Designing a minibinder for a nuclear transport factor 2 family protein

The target is a nuclear transport factor 2 family protein from Novosphingobium bradum, or possibly one domain of it. Its site comprises an exposed strand edge, the helix beside it and nearby loops.

Target sequence: MTLEELIARESIRDTLAVVSRAGDHLDVEAYVGSFTPDGLLEYGTRLHNAGREAIRAWMEGARRHADKRGLIRHNVTSTCIELTGPVGAPTGAQVRSYYHVYTGIGPDHFGWYEDRFEPCEGRWLLAHRAVGVDWVSPESRFAPRQ

Starting binder, 75 residues: SQLEDLEKKADRVLEMGKDFFGEATDISISKSIYENEDDGEPWVSLLVEVGEDSSANFEFPLEEVKDDEINFGFI

In silico complex, binder last:
């Protein structure tokens, strides 16, 4: 593993933490800045956010309704990073992880991320995040019912 | 009629979308109703366009629409 590959992997792990914490805390600019300018956020067939300005508008909406949101914590685990492009000098990454969301009801929902990262603005950022849902509590107010 | 009821629910989704995203000159919000191929039920699509190059699309079964509850922040 080259130093460039190690730096990429560390930057990817940092961005994963930053975007999850930014979402939990409604830190709009940190959340938006974790995506590339043309970044895509998909949530099954229910949500398709394309580009930073749509993601920002969505996050601003969530922030305006923060009193209805309550406690939320995204925990990302079991992260698998596959660097892509030239050996030793990666230009992209395919990243898969699980997430578990806790709210005031306790376990709320969980599933997986399938992410594509690329170098951008001195970091490795989300060019694409696909969100899947494996389970939703009957008491959940946050995830679509299955 | 059932068509009128579906249109009223879709209009509510549009109203709630406008409340959630706010009204600004660079934001355009529209709705459409369609029959989902997977379940055969009526669904609503809410399209939010922001500036020239950004957009969000939200799709819900109309049966999930309640008088005062739609959660756009489901992540």
């Amino acid at each position: 593993m080259t130093l460039e590959e190690l730096i990429a992997r560390e930057s990817i792990r940092d961005t994963l933490a930053v975007v999850s914490r930014a979402g939990d805390h409604l830190d709009v600019e940190a959340y938006v800045g974790s995506f590339t300018p043309d970044g895509l956020l998909e949530y099954g067939t229910r949500l398709h956010n394309a580009g930073r300005e749509a993601i920002r508008a969505w996050m601003e909406g969530a922030r305006r309704h923060a009193d209805k949101r309550g406690l939320i914590r995204h925990n990302v685990t079991s992260t698998c990073i596959e660097l892509t492009g030239p050996v030793g000098a990666p230009t992209g990454a395919q990243v898969r992880s699980y997430y578990h969301v806790y709210t005031g009801i306790g376990p709320d929902h969980f599933g997986w991320y399938e992410d594509r990262f690329e170098p951008c603005e001195g970091r490795w950022l989300l060019a694409h995040r696909a969100v899947g849902v494996d389970w939703v509590s009957p008491e959940s107010r946050f995830a679509p019912r299955q | 009629s059932q068509l009128e009821d579906l249109e009223k629910k879709a209009d509510r989704v549009l109203e709630m979308g406008k409340d959630f995203f706010g009204e600004a000159t660079d934001i355009s919000i529209s709705k459409s109703i369609y029959e989902n191929e997977d379940d055969g039920e009526p669904w609503v699509s809410l399209l939010v366009e922001v500036g020239e190059d950004s957009s969000a699309n939200f799709e819900f079964p109309l049966e999930e629409v309640k008088d005062d509850e739609i959660n756009f922040g489901f992540i």

At the outset, the binder's third strand pairs with the target's strand from Arg46 to Ala50, its first helix meets the target helix bearing Trp58, and its tail reaches target Tyr43. Every structure and binding effect described here is computed, with nothing measured. All changes are to the binder, and each design is compared with the current lead, initially the starting binder.

Binder Phe21, in the first helix, rests on target Ala57 and Trp58, and Phe74, in the tail, on target Tyr43 and Pro144. Would binding be better or worse after Phe21Leu + Phe74Tyr?

Prediction: Better, and this becomes the current lead. Leu21 keeps both packing partners, Tyr74 lies against target Tyr43 and Leu47, and binder Val48 and Ala56 now reach target Trp58. The smaller leucine may let the binder settle closer, though the two changes share the credit.

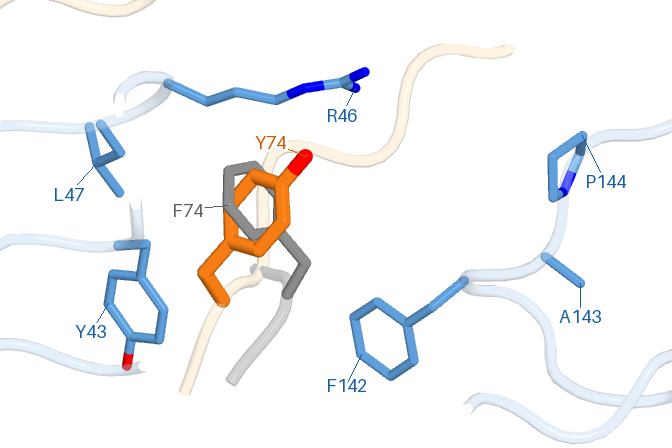
Phe74Tyr near target Tyr43, Leu47 and Pro144, with the old side chain gray, the new one orange and target residues blue. Each close-up shows one of several predicted models, with close polar atoms joined by dashes; the text goes by what most predictions agree on, which may be fewer bonds.

Suppose Phe58Leu is introduced in the binder's third strand, where the ring touches target Leu47 and Trp58. What happens to binding?

Prediction: Probably little change, so the current lead stays. Leucine retains only the Leu47 contact, suggesting that a smaller hydrophobic group suffices.

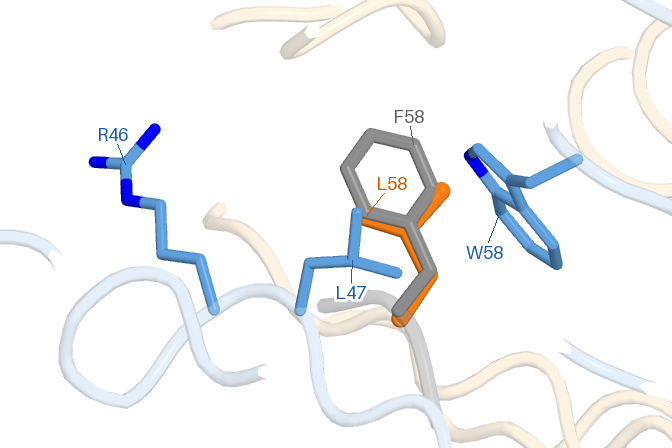
Phe58Leu near target Leu47 and Trp58.

Binder Leu21 sits against target Ala57 and Trp58, while Pro61, in the third strand, grazes target Arg46. If I introduce Leu21Phe + Pro61Arg, does binding go down?

Prediction: Yes, it drops. Binder Arg61 finds no lasting partner, and Val48 and Ala56 leave target Trp58. The ring may hold them away, though a positive charge near target Arg46 could also hurt.

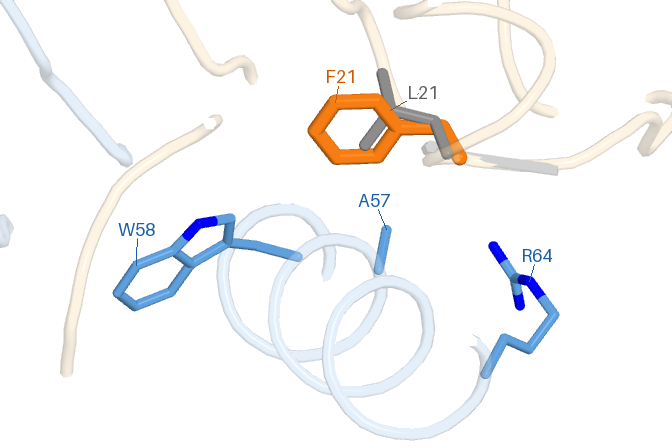
Leu21Phe near target Ala57, Trp58 and Arg64.

Binder Glu59 pairs with target Arg46 backbone to backbone. Would binding be better or worse after Glu59Val?

Prediction: Better, and the change is carried forward. Valine keeps the pairing and adds side-chain contact with Arg46, as do binder Trp43 and Pro61. Valine favors strands and can cover arginine's nonpolar stem, which probably matters more here than an opposite charge.

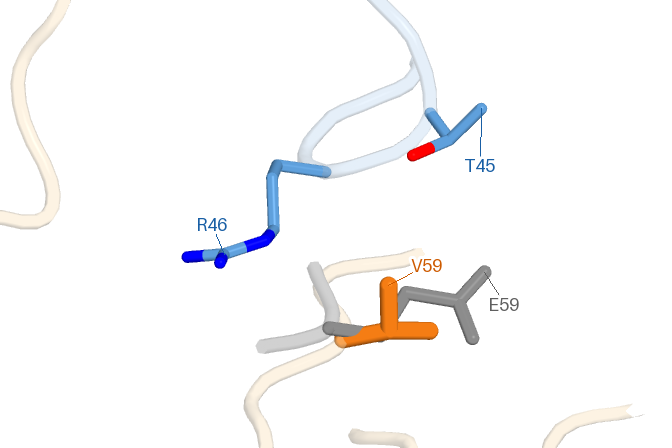
Glu59Val near target Thr45 and Arg46.

Binder Ala56, in the paired strand, nestles against target Asn49 and Trp58. Suppose Ala56Lys is introduced. What happens?

Prediction: Binding would probably weaken sharply, and no reliable bound arrangement emerges. A long, charged side chain likely cannot fit where the methyl group sits.

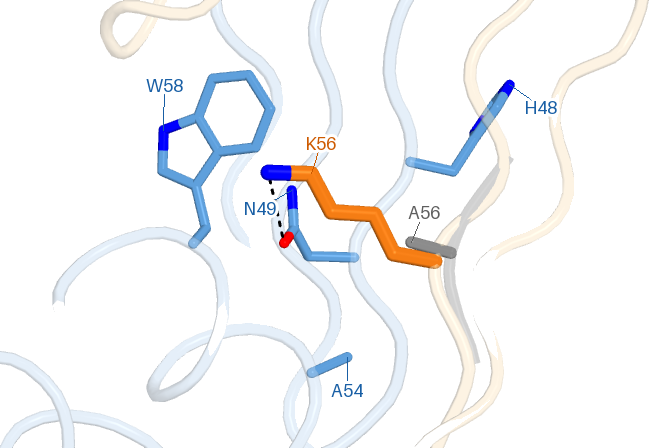
Ala56Lys near target Asn49 and Trp58.

Binder Pro61 now leans on target Arg46, and the backbone of tail residue Phe72 hydrogen-bonds to target Trp58. If I introduce Pro61Asp + Phe72Leu, does binding go down?

Prediction: Yes, steeply. Leu72 preserves the hydrogen bond, but Asp61 makes no stable contact, and binder Leu21 and Val48 come off target Trp58. Either the proline or the aromatic ring may help shape the binding surface.

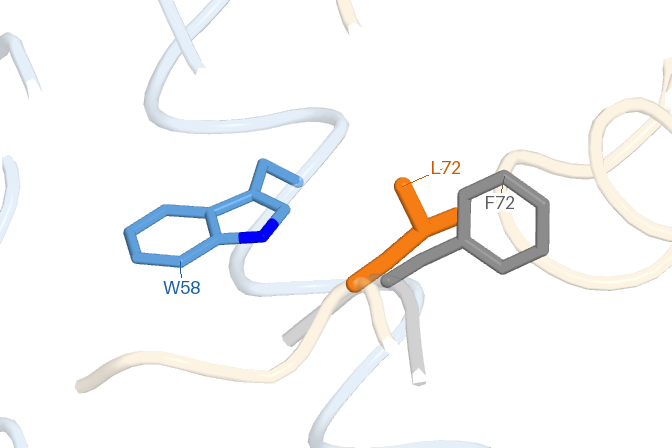
Phe72Leu near target Trp58.

Binder Met16, in the first helix, has no persistent target contact, and Gly73, in the tail, only brushes target Phe142. Would binding be better or worse after Met16Gln + Gly73Asp?

Prediction: Better, and both changes enter the current lead. Asp73 touches target Ala62 and forms a salt bridge with target Arg69, while binder Asp68 gains one with target Arg145. Gln16 stays off the target. Anchoring the tail to these positive charges is a plausible explanation, although neither change is tested alone.

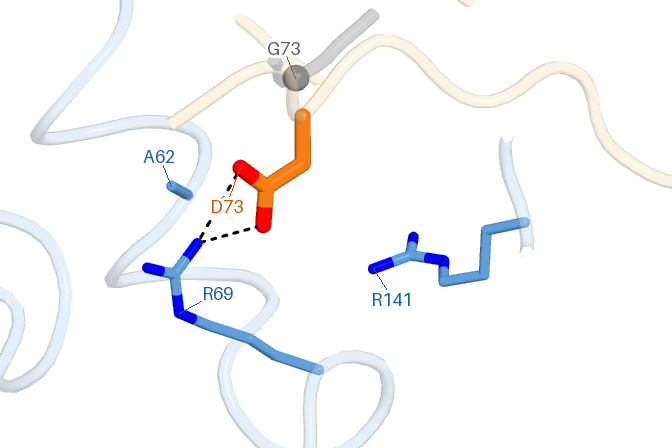
Gly73Asp near target Ala62, Arg69 and Arg141.

Binder Leu21 covers target Ala57 and Trp58, and loop residue Lys66 skims target Arg145 and Gln146. Suppose Leu21Val + Lys66Ala is introduced. What happens to binding?

Prediction: Probably very little, and the current lead is unchanged. Val21 gives up Ala57 but still reaches Trp58, apparently enough here. Ala66 remains peripheral.

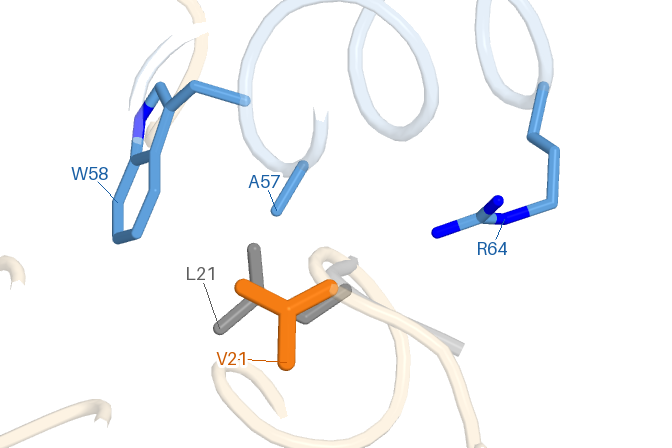
Leu21Val near target Ala57, Trp58 and Arg64.

Binder Asp68 forms a salt bridge with target Arg145, and Tyr74 lies among target Tyr43, Arg46, Leu47 and Phe142. If I introduce Asp68Glu + Tyr74Phe, does binding go down?

Prediction: No, it holds steady, and neither change is kept. Glu68 loses the salt bridge, while Phe74 retains its packing except with Phe142. Neither that bridge nor the tyrosine hydroxyl seems essential.

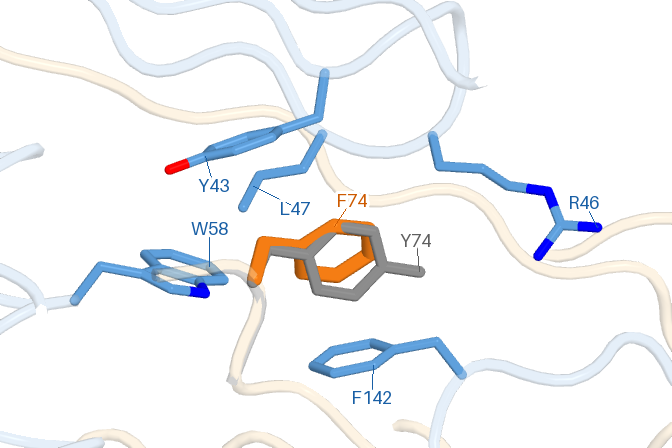
Tyr74Phe near target Tyr43, Arg46, Leu47 and Phe142.

Binder Phe20, in the first helix, lies across target Trp58, Gly61, Ala62 and His65. Would binding be better or worse after Phe20Leu?

Prediction: Much worse, apparently, with no dependable placement on the target. Glycine and alanine leave a shallow surface between the larger residues, which a flat ring probably covers far better than leucine.

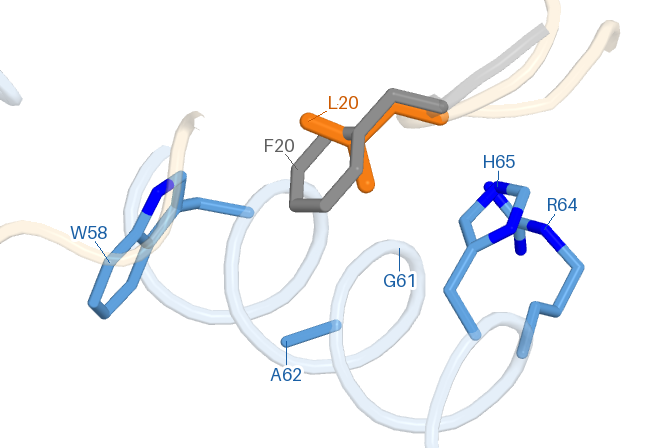
Phe20Leu near target Trp58, Gly61, Ala62 and His65.

Suppose Leu21Phe + Asp68Val is introduced, replacing the leucine on target Ala57 and Trp58 and the aspartate paired with target Arg145. What happens to binding?

Prediction: It would probably weaken. Val68 has no regular partner, and binder Val48 again leaves target Trp58. Since glutamate at 68 loses the salt bridge without evident cost, and both designs restoring Phe21 fare worse, the ring is the likelier cause.

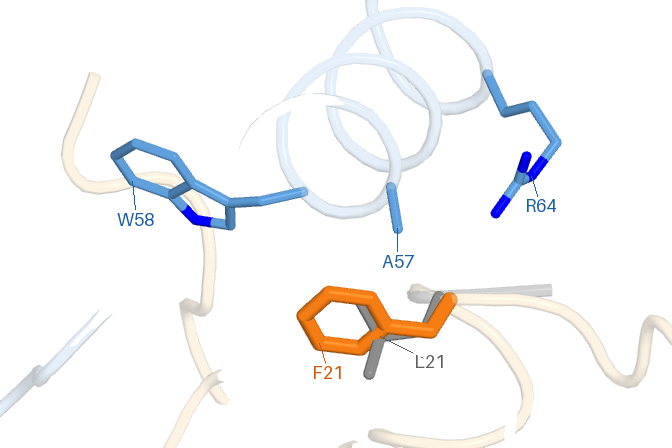
Leu21Phe beside target Ala57, Trp58 and Arg64.

Binder Ser55 pairs through its backbone with target Ala50, and Asp68 engages target Arg145. If I introduce Ser55Asn + Asp68Arg, does binding go down?

Prediction: No, it stays level, so the current lead stands. Asn55 keeps the pairing, and Arg68 lies against Arg145 despite their like charges. Solvent exposure may soften the repulsion.

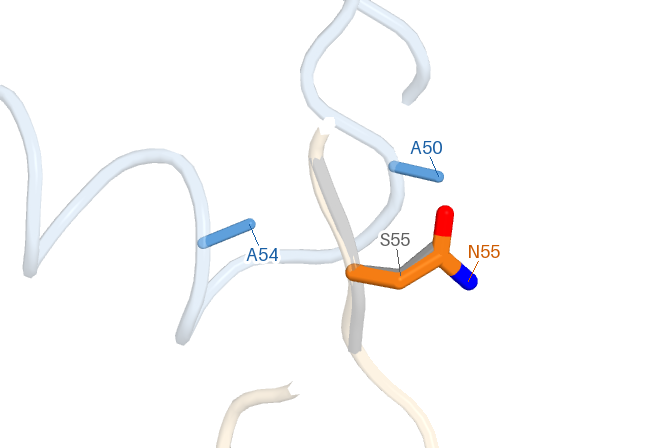
Ser55Asn near target Ala50 and Ala54.

Binder Trp43, in the second strand, touches target Arg46, and loop residue Glu64 contacts target Arg145. Would binding be better or worse after Trp43Tyr + Glu64Asp?

Prediction: Neither, it should be similar, and the changes are set aside. Both shorter side chains lose touch with the target, while binder Phe58 picks up Arg46. The lost contacts appear dispensable.

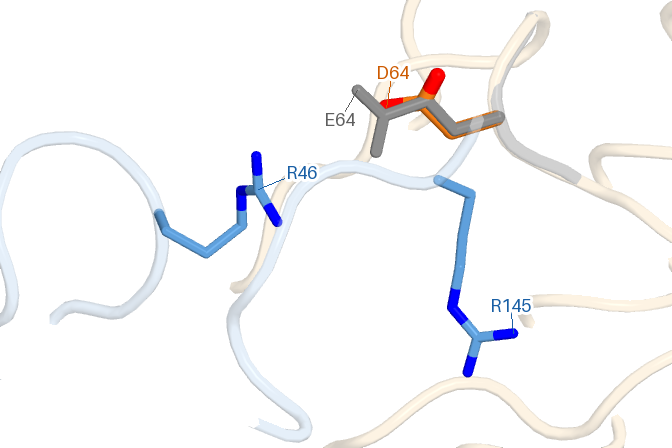
Glu64Asp near target Arg46 and Arg145.

Binder Val59 rests on target Arg46, and Tyr74 on target Tyr43, Arg46, Leu47 and Phe142. Suppose Val59Ser + Tyr74Phe is introduced. What happens?

Prediction: Binding would likely weaken greatly. Ser59 keeps the strand pairing and hydrogen-bonds to the backbone of target Thr45, but neither new side chain packs against Arg46. Binder Leu21 and Val48 also slip off target Trp58. Phe74 is tolerated in an earlier design, so losing valine's nonpolar bulk and strand preference is the main suspect.

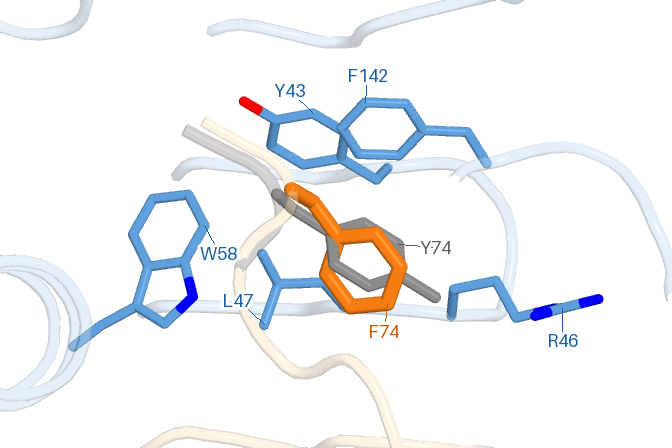
Tyr74Phe near target Tyr43, Arg46, Leu47 and Phe142.

Binder Ser55 meets target Ala50 through its backbone. If I introduce Ser55Thr alone, does binding go down?

Prediction: No, it holds steady, leaving the current lead in place. Threonine preserves the pairing, as asparagine does, so the backbone seems to do the work here.

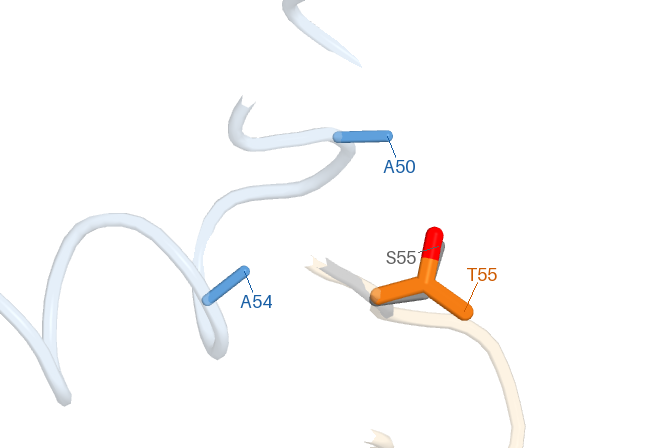
Ser55Thr near target Ala50 and Ala54.

Binder Lys66 makes only glancing contact with target Arg145 and Gln146. Would binding be better or worse after Lys66Ser?

Prediction: Neither, it should be much the same, and serine is not adopted. It hydrogen-bonds to Arg145, but a bond at the rim probably gains little over one to water.

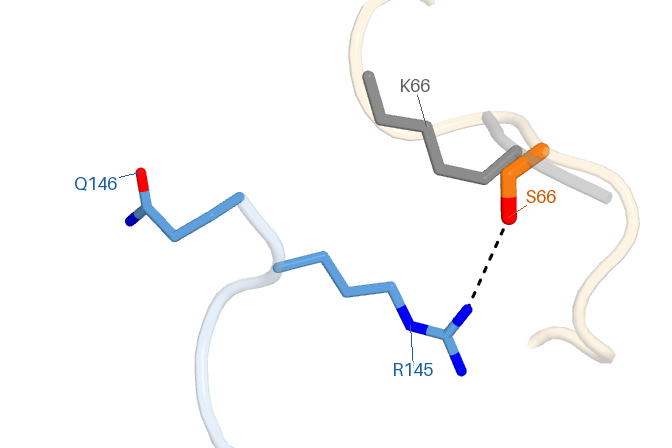
Lys66Ser near target Arg145 and Gln146.

The binder's terminal Ile75 tucks against target Gly23, Tyr31, Met59 and Arg69. Suppose Ile75Gln is introduced. What happens to binding?

Prediction: It would probably weaken. Gln75 hydrogen-bonds to target Arg69, His74, His109 and Phe142 but leaves Gly23, Tyr31 and Met59, and binder Leu21, Val48 and Ala56 lose target Trp58. The polar contacts apparently cannot replace the hydrophobic fit.

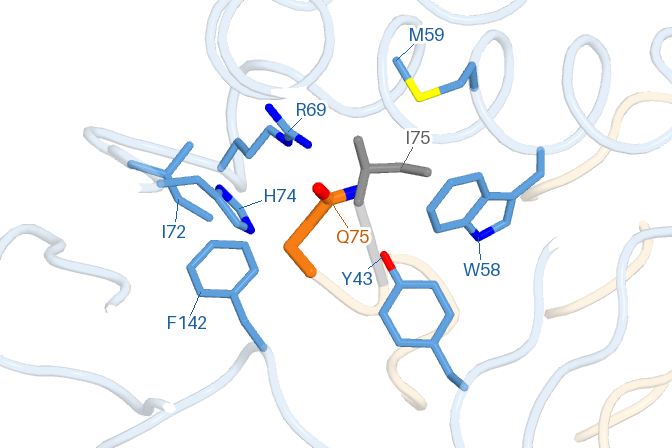
Ile75Gln near target Met59, Arg69, His74 and Phe142.

The best design overall carries Met16Gln + Phe21Leu + Glu59Val + Gly73Asp + Phe74Tyr. It is predicted to bind far better than the starting binder, with a confidently modelled interface.

Final binder: SQLEDLEKKADRVLEQGKDFLGEATDISISKSIYENEDDGEPWVSLLVEVGEDSSANFVFPLEEVKDDEINFDYI

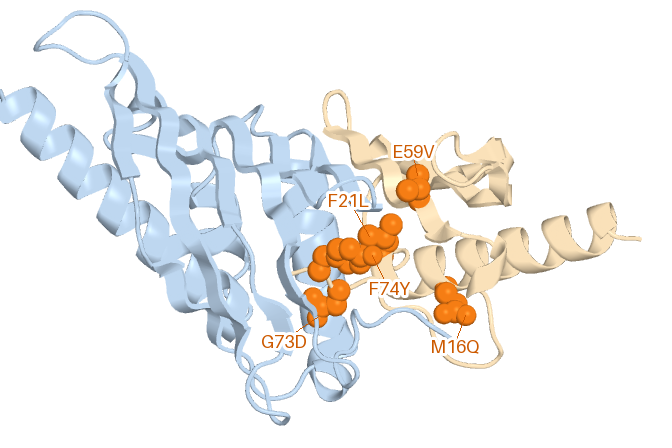
The final complex, with the target pale blue, the binder pale orange and side chains that differ from the start as orange spheres.

The predictions favor a binder that pairs with the target's strand edge and fits closely around target Trp58. On the binder's helix, that means an aromatic Phe20 and an aliphatic leucine or valine at 21. On its strand, it means a small Ala56, phenylalanine or leucine at 58, and Val59 against target Arg46. In its tail, the models favor an aromatic residue at 74 and a hydrophobic Ile75. Asp73, facing target Arg69, is also worth keeping, though its benefit is seen only together with Gln16.

Binder positions 43, 55, 64, 66 and 68 accept some variation with little predicted effect. The models argue against leucine at 20, lysine at 56 and glutamine at 75. On the evidence of paired changes, they also discourage phenylalanine at 21, serine at 59, and replacing Pro61 and Phe72 together. Extra hydrogen bonds are not expected to help when they come at the cost of hydrophobic packing.